The starting design was an antibody Fv directed against a GYD family protein. It lay across a target helix and the neighbouring strands, with VH covering most of the helix and VL meeting its far end and the turn beyond. All structures were predicted, and every effect on binding reflects how a model judged the interface, with nothing measured.

Target sequence: MKYICLMKFRKKPTREMISQNLEWIEKDKKMGVKIDAIYWTLGRYDAVVIFDAPDEKTAMRMGLERAENLSAETMVAIPAEEARRLVE

Starting design: VH: EVQLVESGGGVVQPGRSLRLSCAASGFTFDDYHMHWVRQAPGKGPEWVAVIYFDGKLKHSADSVKGRFTISRDNSFNTLYLQMNSLGPEDTAVYYCARQEFDFFSLINKGRIDFWGQGTLVTVSS VL: QSVLTQPPSVSGAPGQRVTISCTGSSSDDGGNYYVHWYQQLPGRAPKLLIFDNNKRPSGVPDRFSGSKSGTSASLAITGLQTEDEAYYYCQSLDYYSSRWVFGGGTKVTVL

Predicted complex (target, then binder):
């Protein structure tokens, strides 16, 4: 299942925060999570992350783990080809 | 100039231990993940282990898990490989190698961007 | 578990184009599969030749190029020169297992 996460950082990332996130990424990989892309954005949000996860609980846990450092709005997404097949 | 200089290789008997060192210079050592990669005679490279930039995360190949331990000392810009229970299958040139790490990217692309000249380990009876 | 398969050898005359394939055994690298290429001259350590599928480090001639489509990557050498005779290795990261994987290597022979 593909997810799109709109992120806003609560504070400037530090090397310690980056190190902690790498540890979380390794834990997330064991749960079937893969980060596909990241974009640094102008406007309301600071970054957009696109990732795969096996279910919504796994995707929610990722946001909860990081909540001290960032605000996240996470959306379920499907490719346009899949969406088209749903209405055919 | 980026330099990685391995040392500690030699000839050892099966079952023995050996400790490799790699001295790094010409770059900010603790901004990089570090690897050991080995190459048996006549064969392609085989990844052995990685240690992340701050030493907190480590991974190793199944072929060496439990026998080899990667470590680093960021205050002395040095990478280590402790090799225990050596067998003939461990005979290889051991390379120290670094991985570019972009603090702005969450995506590990796995790029190994610089290799030392290697140190030869021969395990023979 | 990922495996990278390369042909054991390729050859070409000076000035010709050669290509080396690197095929993954699985797409579980998740579509963001990145392939890197190394050149190993006789008696020397491997040296980064192409990174992130198609990018060249400073100092690598533009006759070396890389491409990727799905689980298959390719290294191309145009204008083949005698000094290009070497072993070439592809490498990727098995994302989920955090294992670095090398291909078995391809010997390029200049005829």
């Amino acid at each position: 299942m593909k997810y799109i996460c709109l992120m806003k950082f609560r504070k400037k990332p530090t090397r310690e925060m980056i190190s902690q996130n790498l540890e979380w990424i390794e834990k997330d990989k064991k749960m079937g999570v893969k980060i596909d892309a990241i974009y640094w954005t102008l406007g309301r949000y600071d970054a957009v992350v696109i990732f795969d996860a096996p279910d919504e609980k796994t995707a929610m846990r990722m946001g909860l783990e990081r909540a001290e450092n960032l605000s996240a709005e996470t959306m379920v997404a499907i490719p346009a080809e899949e969406a088209r097949r749903l209405v055919e | 100039e980026v330099q990685l200089v391995e040392s500690g290789g030699g000839v050892v008997q099966p079952g023995r231990s050996l400790r490799l060192s790699c001295a790094a210079s010409g770059f900010t050592f603790d901004d990089y993940h570090m690897h050991w990669v080995r190459q048996a005679p006549g064969k392609g490279p085989e990844w052995v282990a990685v240690i992340y930039f701050d030493g907190k995360l480590k991974h190793s190949a199944d072929s060496v898990k439990g026998r080899f331990t990667i470590s680093r000392d960021n205050s002395f810009n040095t990478l280590y490989l402790q090799m225990n229970s050596l067998g003939p299958e461990d005979t290889a040139v051991y390379y120290c190698a670094r991985q570019e790490f972009d603090f702005f990217s969450l995506i590990n692309k796995g790029r190994i961007d610089f290799w030392g000249q290697g140190t030869l380990v021969t395990v023979s009876s | 578990q990922s495996v990278l398969t390369q042909p054991p050898s390729v050859s070409g005359a000076p000035g010709q184009r050669v290509t080396i394939s690197c095929t993954g055994s699985s797409s579980d690298d998740g579509g963001n599969y990145y392939v890197h290429w190394y050149q190993q001259l006789p008696g020397r350590a491997p040296k980064l030749l192409i990174f992130d599928n198609n990018k060249r480090p400073s100092g690598v001639p533009d006759r070396f190029s890389g491409s990727k489509s799905g689980t298959s990557a390719s290294l191309a050498i145009t204008g083949l020169q005698t000094e290009d005779e070497a072993y070439y290795y592809c490498q990727s990261l098995d994302y989920y297992s955090s294992r670095w994987v090398f291909g078995g290597g391809t010997k390029v022979t200049v005829l």

Numbering is sequential along each chain, and residues without a VH or VL label belong to the target. VH Asp31 formed a salt bridge with Arg15, while VH Phe53, Phe101 and Phe103 covered the helix around Ile18 and Leu22. VH Phe104 and Ile107 reached the strand residues Trp40 and Ala37, and VL Tyr95 and Tyr96 lay against Lys29 and Lys34. Each variant was built on, and compared with, the current lead, initially this design.

With VL G30D+Y95L+Y96F, the modelled interface deteriorated sharply. VL Asp30 reached Asp36, bringing two acids together. VL Leu95 lacked the tyrosine's contact with Lys34 and its hydrogen bond to the Ile35 backbone, and VL Phe96 only grazed the turn. Any of these could have contributed.

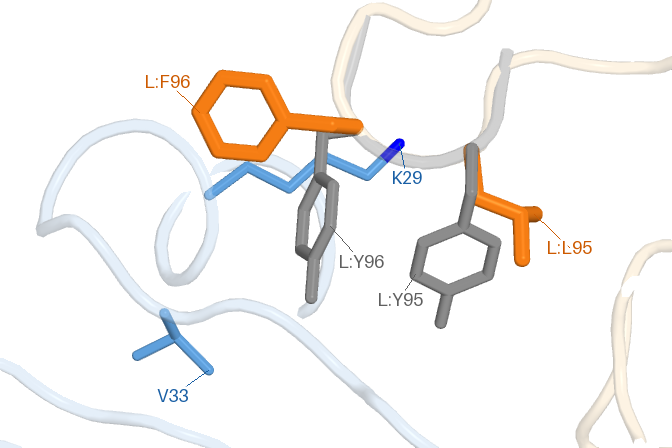
VL Y95L+Y96F near target Lys29 and Val33, with the old binder laid onto the new pose, old side chains in gray, new ones in orange and target residues in blue. The close-ups each come from a single predicted structure, whose polar contacts are dashed; the description keeps to bonds found in a majority of the models.

The variant VH L57I+S105D with VL Y96F scored above the starting design and became the current lead. With VL Tyr95 in place, VL Phe96 rested against Gly32, Val33 and Lys34. VH Ile57 kept the leucine's contacts, and VH Asp105 brushed Ile38. The unchanged VH Leu106 gained Ile18, Asn21 and Leu22, so better burial of the helix may explain the gain.

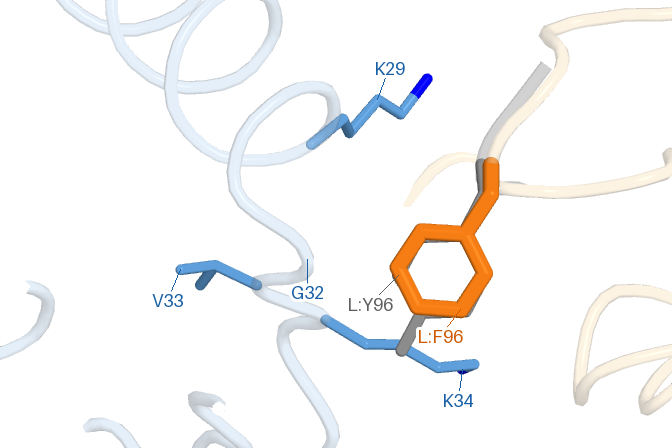
VL Y96F beside target Lys29, Gly32, Val33 and Lys34.

VH F103L+F104L+I107L gave a poorer predicted binder. VH Leu104 preserved the interactions with Trp40, but VH Leu103 lost Arg15, and VH Leu107 retained only Ile35 where isoleucine had also touched Ala37 and Ile38. Hydrophobicity alone seemed insufficient in CDR-H3, where reach and branching probably mattered too.

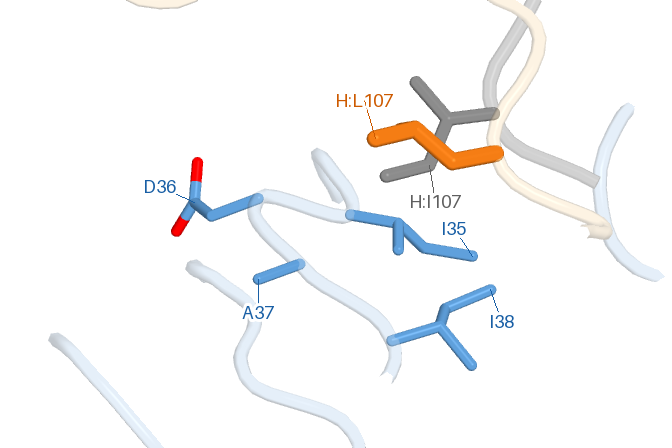
VH I107L beside target Ile35 to Ile38.

The calculation disfavored VH D30Q with VL Y95I+F96M. VH Gln30 kept a backbone hydrogen bond to Arg15 but could not form the salt bridge the aspartate made in the current lead. VL Met96 covered the turn well, whereas VL Ile95 kept only the backbone bond to Lys29, making the lost charge and tyrosine the likelier costs.

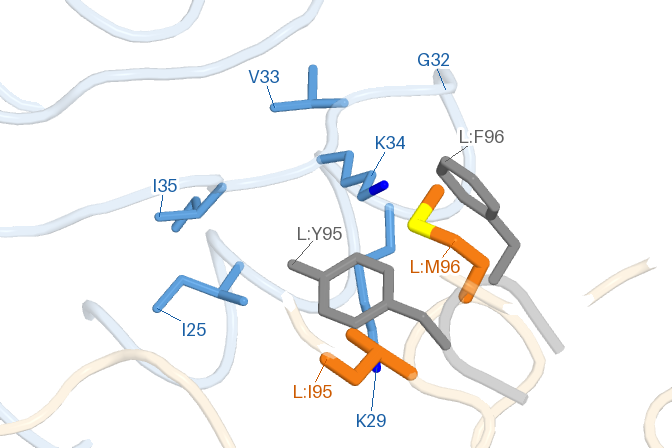
VL F96M+Y95I near target Ile25, Lys29 and Gly32 to Ile35.

VH I57L with VL Y33I+F96Y scored about level with the current lead and was not kept. VH Leu57 and VL Ile33 touched the same residues as their predecessors, and VL Tyr96 traded Val33 for Lys29. Since two of these substitutions were reversions, neither VH Ile57 nor VL Phe96 looked essential to the earlier gain.

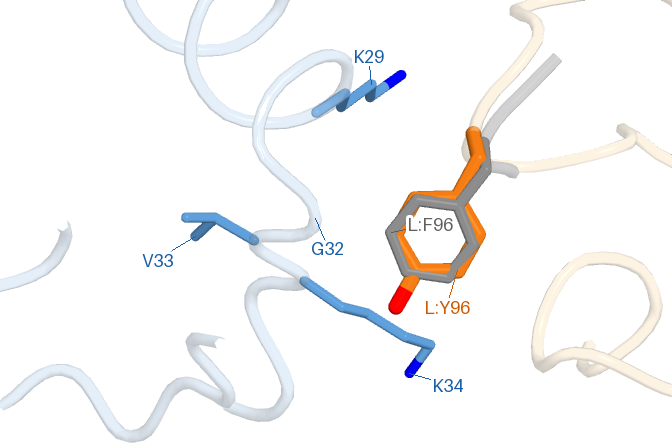
VL F96Y beside target Lys29, Gly32, Val33 and Lys34.

For VH R111E with VL D94E+S97T, the modelled interaction got stronger, and this variant became the current lead. None of the three positions made steady contact with the target before or after. VH Phe103 extended onto Pro13 and Thr14 and VL Phe96 gained Lys29, although VH Tyr52 lost its hydrogen bond to Glu26. An indirect effect on loop shape is plausible, but the contacts do not establish a cause.

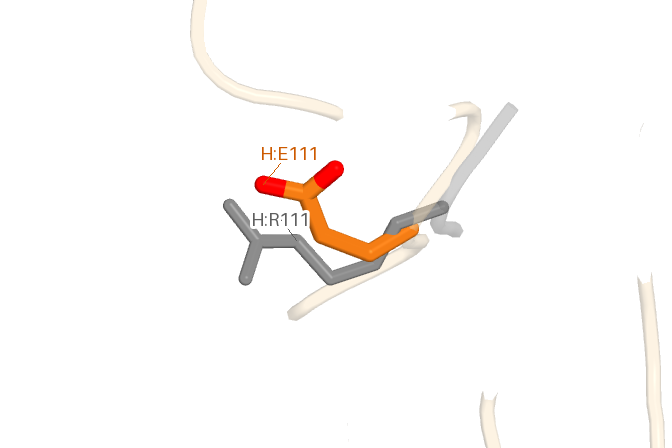
VH R111E, with no target residue close enough to be drawn.

VL N32G+L93E+Y95F scored far below the current lead. Glycine removed the contact of VL Asn32 with Lys34 and its hydrogen bond to Asp36, while VL position 93 stayed clear of the target. VL Phe95, lacking a hydroxyl, no longer bonded to the Ile35 backbone. Two polar links to the same strand thus disappeared together.

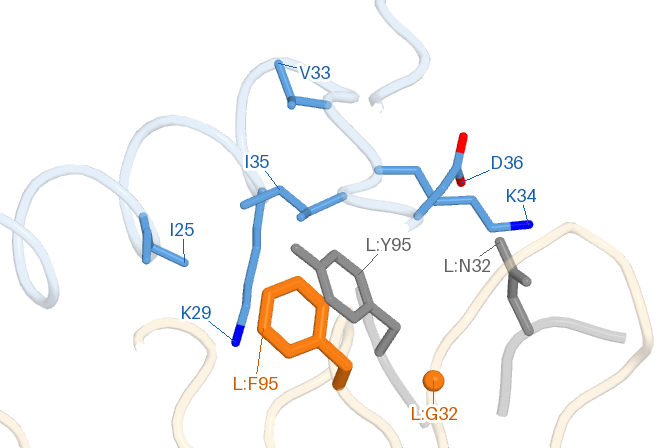
VL Y95F+N32G near target Ile25, Lys29 and Val33 to Asp36.

The modelled interface deteriorated with VH F53Y+I107S and VL F96L. VH Tyr53 lost Ser19, the small VH Ser107 gave up Ala37 and Ile38, and VL Leu96 lost Val33. Coverage thinned at helix, strand and turn alike, so the cost could not be traced to one site.

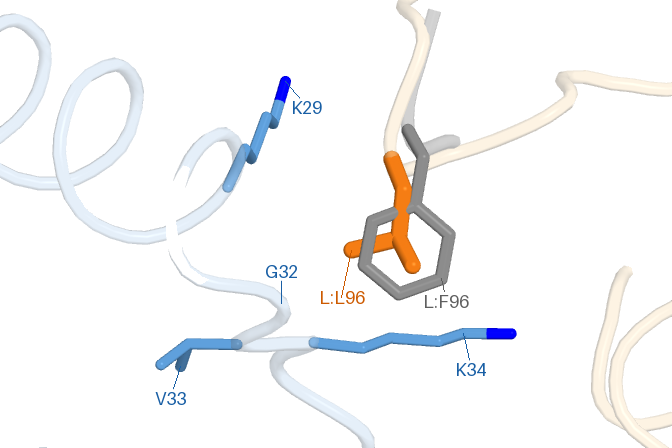
VL F96L beside target Lys29, Gly32, Val33 and Lys34.

Combining VH K56Y+F101Y with VL S98Y produced a much poorer predicted binder. VL Tyr98 made more contact than serine, lying against Glu26 and Lys29 and hydrogen bonding to both. However, VH Tyr56 forfeited the lysine's salt bridge with Glu16, and VH Tyr101 held Ile18 but lost Leu22. A hydroxyl may be ill suited to that nonpolar patch.

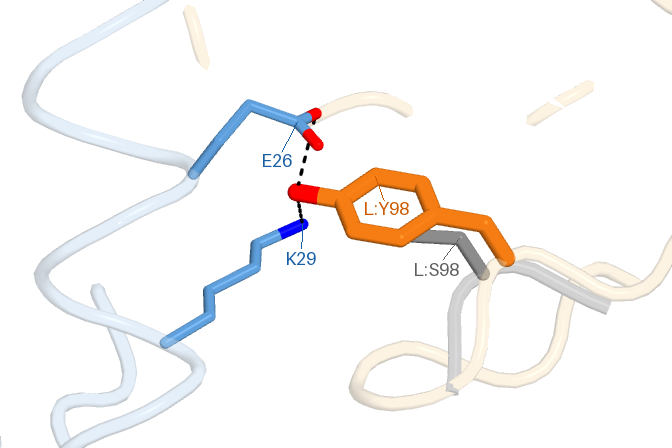
VL S98Y beside target Glu26 and Lys29.

VH D31L+F104P+I107L was strongly disfavored. VH Leu31 could not pair with the charge of Arg15, although VH Asp30 took up a salt bridge there. VH Pro104 maintained both interactions with Trp40, while VH Leu107 again reached only Ile35. VH Phe103 also withdrew from Pro13, Thr14 and Arg15, suggesting a wider disturbance of CDR-H3.

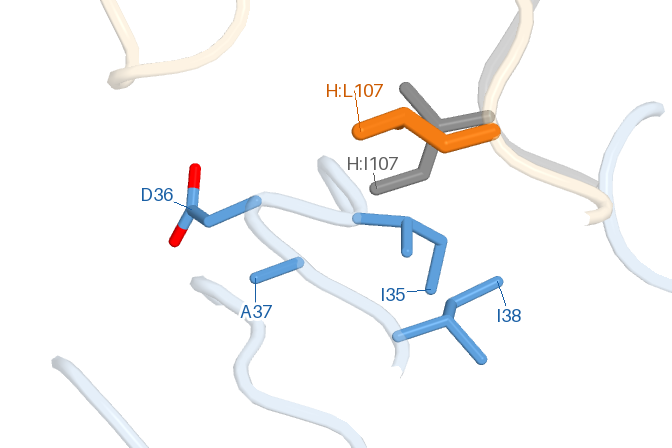
VH I107L near target Ile35, Asp36, Ala37 and Ile38.

The modelled interaction became much weaker with VH F101I+N108D and VL N32S. VH Ile101 made no steady contact where phenylalanine had spanned Ile18 and Leu22, presumably because it was too short. VL Ser32 lost the hydrogen bond to Asp36, and VH position 108 had no steady partner in either form.

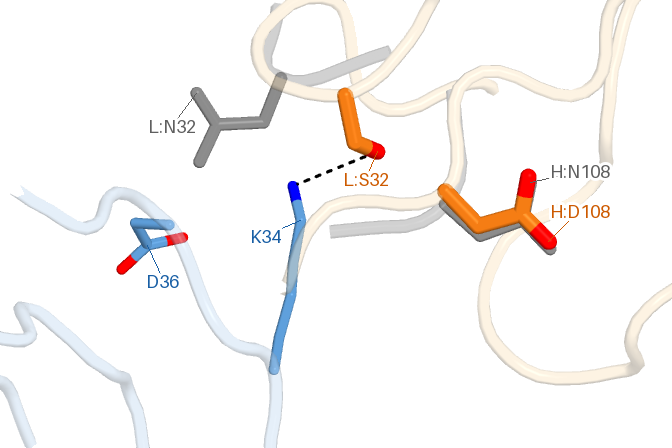
VL N32S and VH N108D, with target Lys34 and Asp36.

VH D31E+F101W with VL Y95D also fell far below the current lead. VH Glu31 lost Arg15 despite keeping its charge, whereas VH Trp101 still covered Ile18 and Leu22. VL Asp95 formed a salt bridge with Lys29 but abandoned Lys34 and the Ile35 backbone. The new charge pair apparently did not make up for the combined losses.

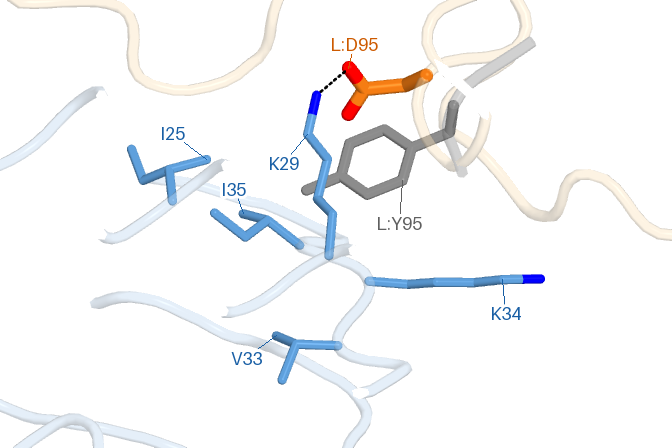
VL Y95D near target Ile25, Lys29 and Val33 to Ile35.

A large deterioration of the modelled interface followed VH I57L+F101L with VL Y95S. VH Leu57 again matched isoleucine's contacts. VH Leu101 merely skimmed Arg15 and Ile18, and VL Ser95 kept only the backbone bond to Lys29. Its hydroxyl probably could not reach Ile35 without the length of the tyrosine ring.

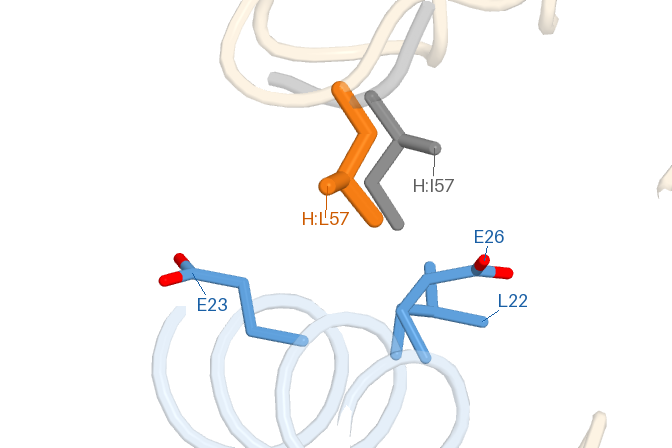
VH I57L beside target Leu22, Glu23 and Glu26.

VH K56N+F104L with VL D28W was a poorer predicted binder. VH Asn56 exchanged the Glu16 salt bridge for a hydrogen bond to Ser19, VH Leu104 held on to Trp40, and VL Trp28 lost a marginal contact with Lys34. The salt bridge is an uncertain explanation, since it had also vanished in the variant that scored level.

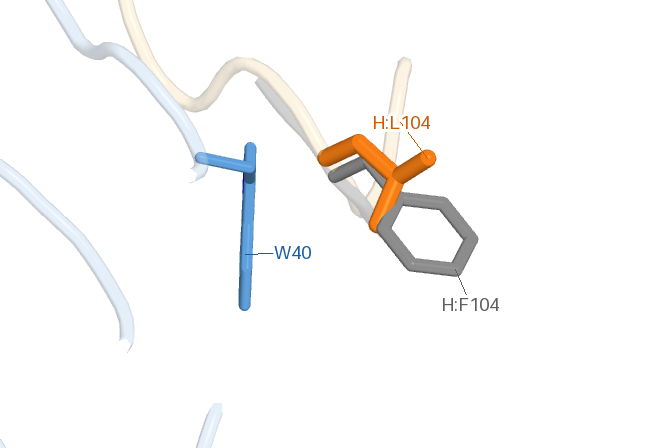
VH F104L beside target Trp40.

The calculation disfavored VH K56D+F103I with VL N32Y. VH Asp56 bonded to Ser19 but sat close to the like charge of Glu23. VH Ile103 retained only Ile18 of the ring's four partners, and VL Tyr32 lost both Lys34 and Asp36. Repulsion and reduced coverage may both have played a part.

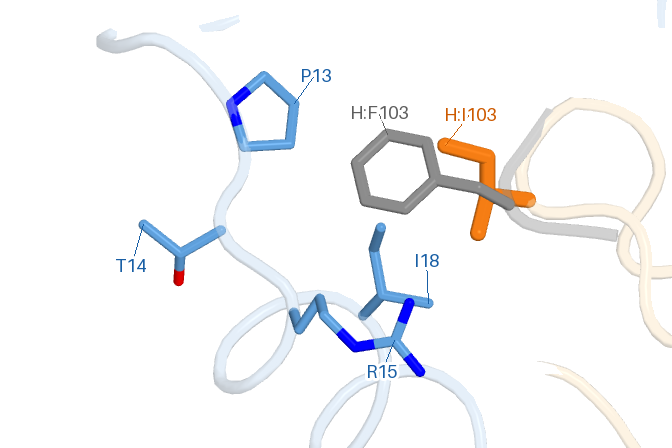
VH F103I near target Pro13, Thr14, Arg15 and Ile18.

With VH D30N+F103S and VL Y95F, the modelled interaction weakened greatly. VH Asn30 preserved the backbone bond to Arg15, but VH Ser103 left Pro13, Thr14 and Arg15. VL Phe95 still lay against both lysines and lacked only the bond to Ile35, consistent with a role for the tyrosine hydroxyl, though the VH changes could also account for the drop.

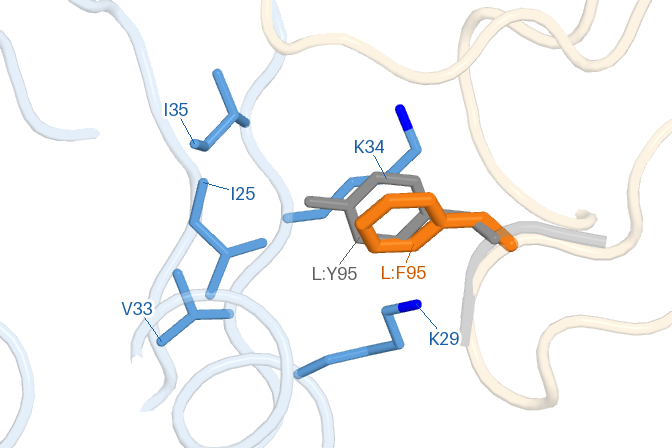
VL Y95F near target Ile25, Lys29 and Val33 to Ile35.

VH F101I+F104L with VL F96R scored far below the current lead. VH Ile101 again failed to reach the helix, and this time VH Leu104 lost the backbone bond to Trp40. VL Arg96 touched only Lys34, its positive charge probably a poor match for a turn flanked by lysines.

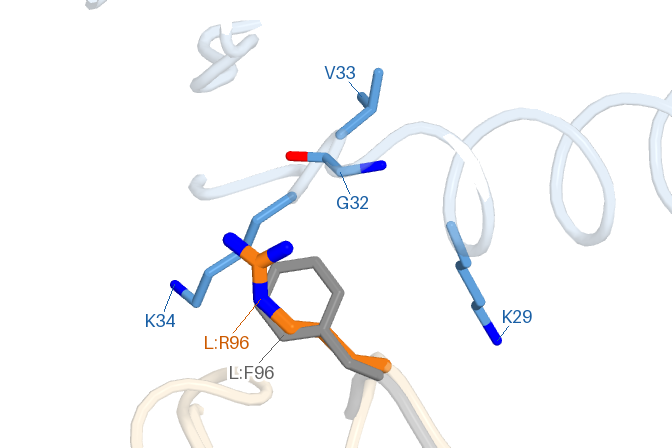
VL F96R near target Lys29, Gly32, Val33 and Lys34.

The modelled interface deteriorated with VH I57Y+F101Y and VL D28E. VH Tyr57 kept Glu26 but lost Leu22 and Glu23, suggesting a poor fit for a ring there. VH Tyr101 retained both Ile18 and Leu22, so any cost of its hydroxyl was not evident in its contacts. VL Glu28 remained as peripheral as the aspartate.

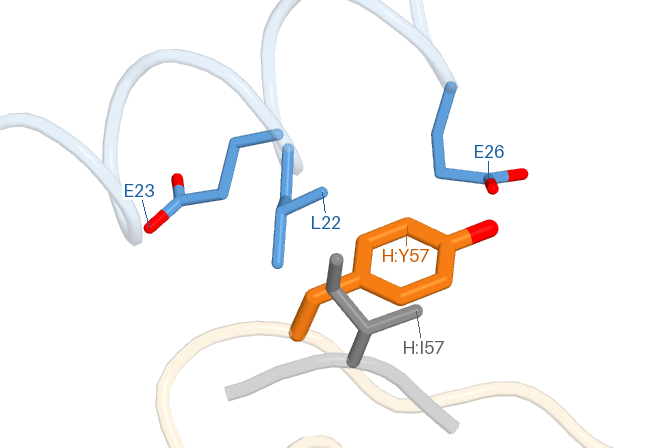
VH I57Y beside target Leu22, Glu23 and Glu26.

The best design overall carried VH L57I+S105D+R111E and VL D94E+Y96F+S97T. It scored far above the starting design, and its interface was predicted with confidence.

Final design: VH: EVQLVESGGGVVQPGRSLRLSCAASGFTFDDYHMHWVRQAPGKGPEWVAVIYFDGKIKHSADSVKGRFTISRDNSFNTLYLQMNSLGPEDTAVYYCARQEFDFFDLINKGEIDFWGQGTLVTVSS VL: QSVLTQPPSVSGAPGQRVTISCTGSSSDDGGNYYVHWYQQLPGRAPKLLIFDNNKRPSGVPDRFSGSKSGTSASLAITGLQTEDEAYYYCQSLEYFTSRWVFGGGTKVTVL

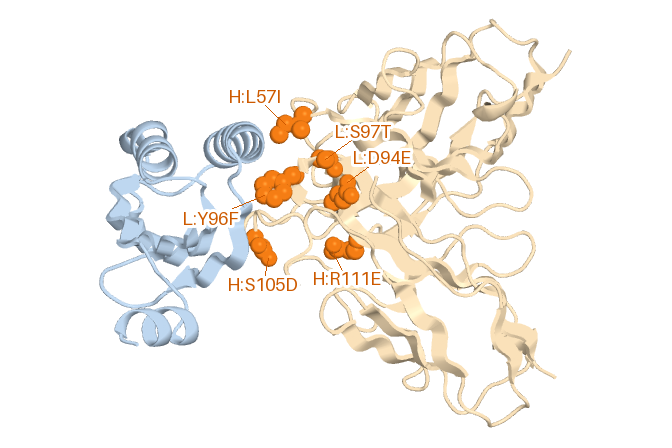
The whole final complex, with the target in pale blue, the binder in pale orange and side chains that differ from the start as orange spheres.

Because substitutions always came in groups, the preferences at single positions are inferences. The predictions favored broad nonpolar coverage of the target helix, with VH Phe101 across Ile18 and Leu22, VH Phe103 reaching from Pro13 to Ile18, VH Phe53 and Leu106 alongside, and isoleucine or leucine at VH 57. On the strands, they favored the branched VH Ile107 against Ile35, Ala37 and Ile38, and VH Phe104 against Trp40. VL Tyr95 appeared especially important, with its ring against Lys29 and Lys34 and its hydroxyl bonded to the Ile35 backbone, and every variant replacing it scored lower. Phenylalanine or tyrosine suited VL 96.

Among polar contacts, the predictions favored keeping VH Asp31 at Arg15, VL Asn32 at Asp36 and, less certainly, VH Lys56 at Glu16. They argued against smaller or bulkier replacements for VH Phe101, shorter side chains at VH 103, acids placed beside Glu23 or Asp36, and a positive charge between Lys29 and Lys34.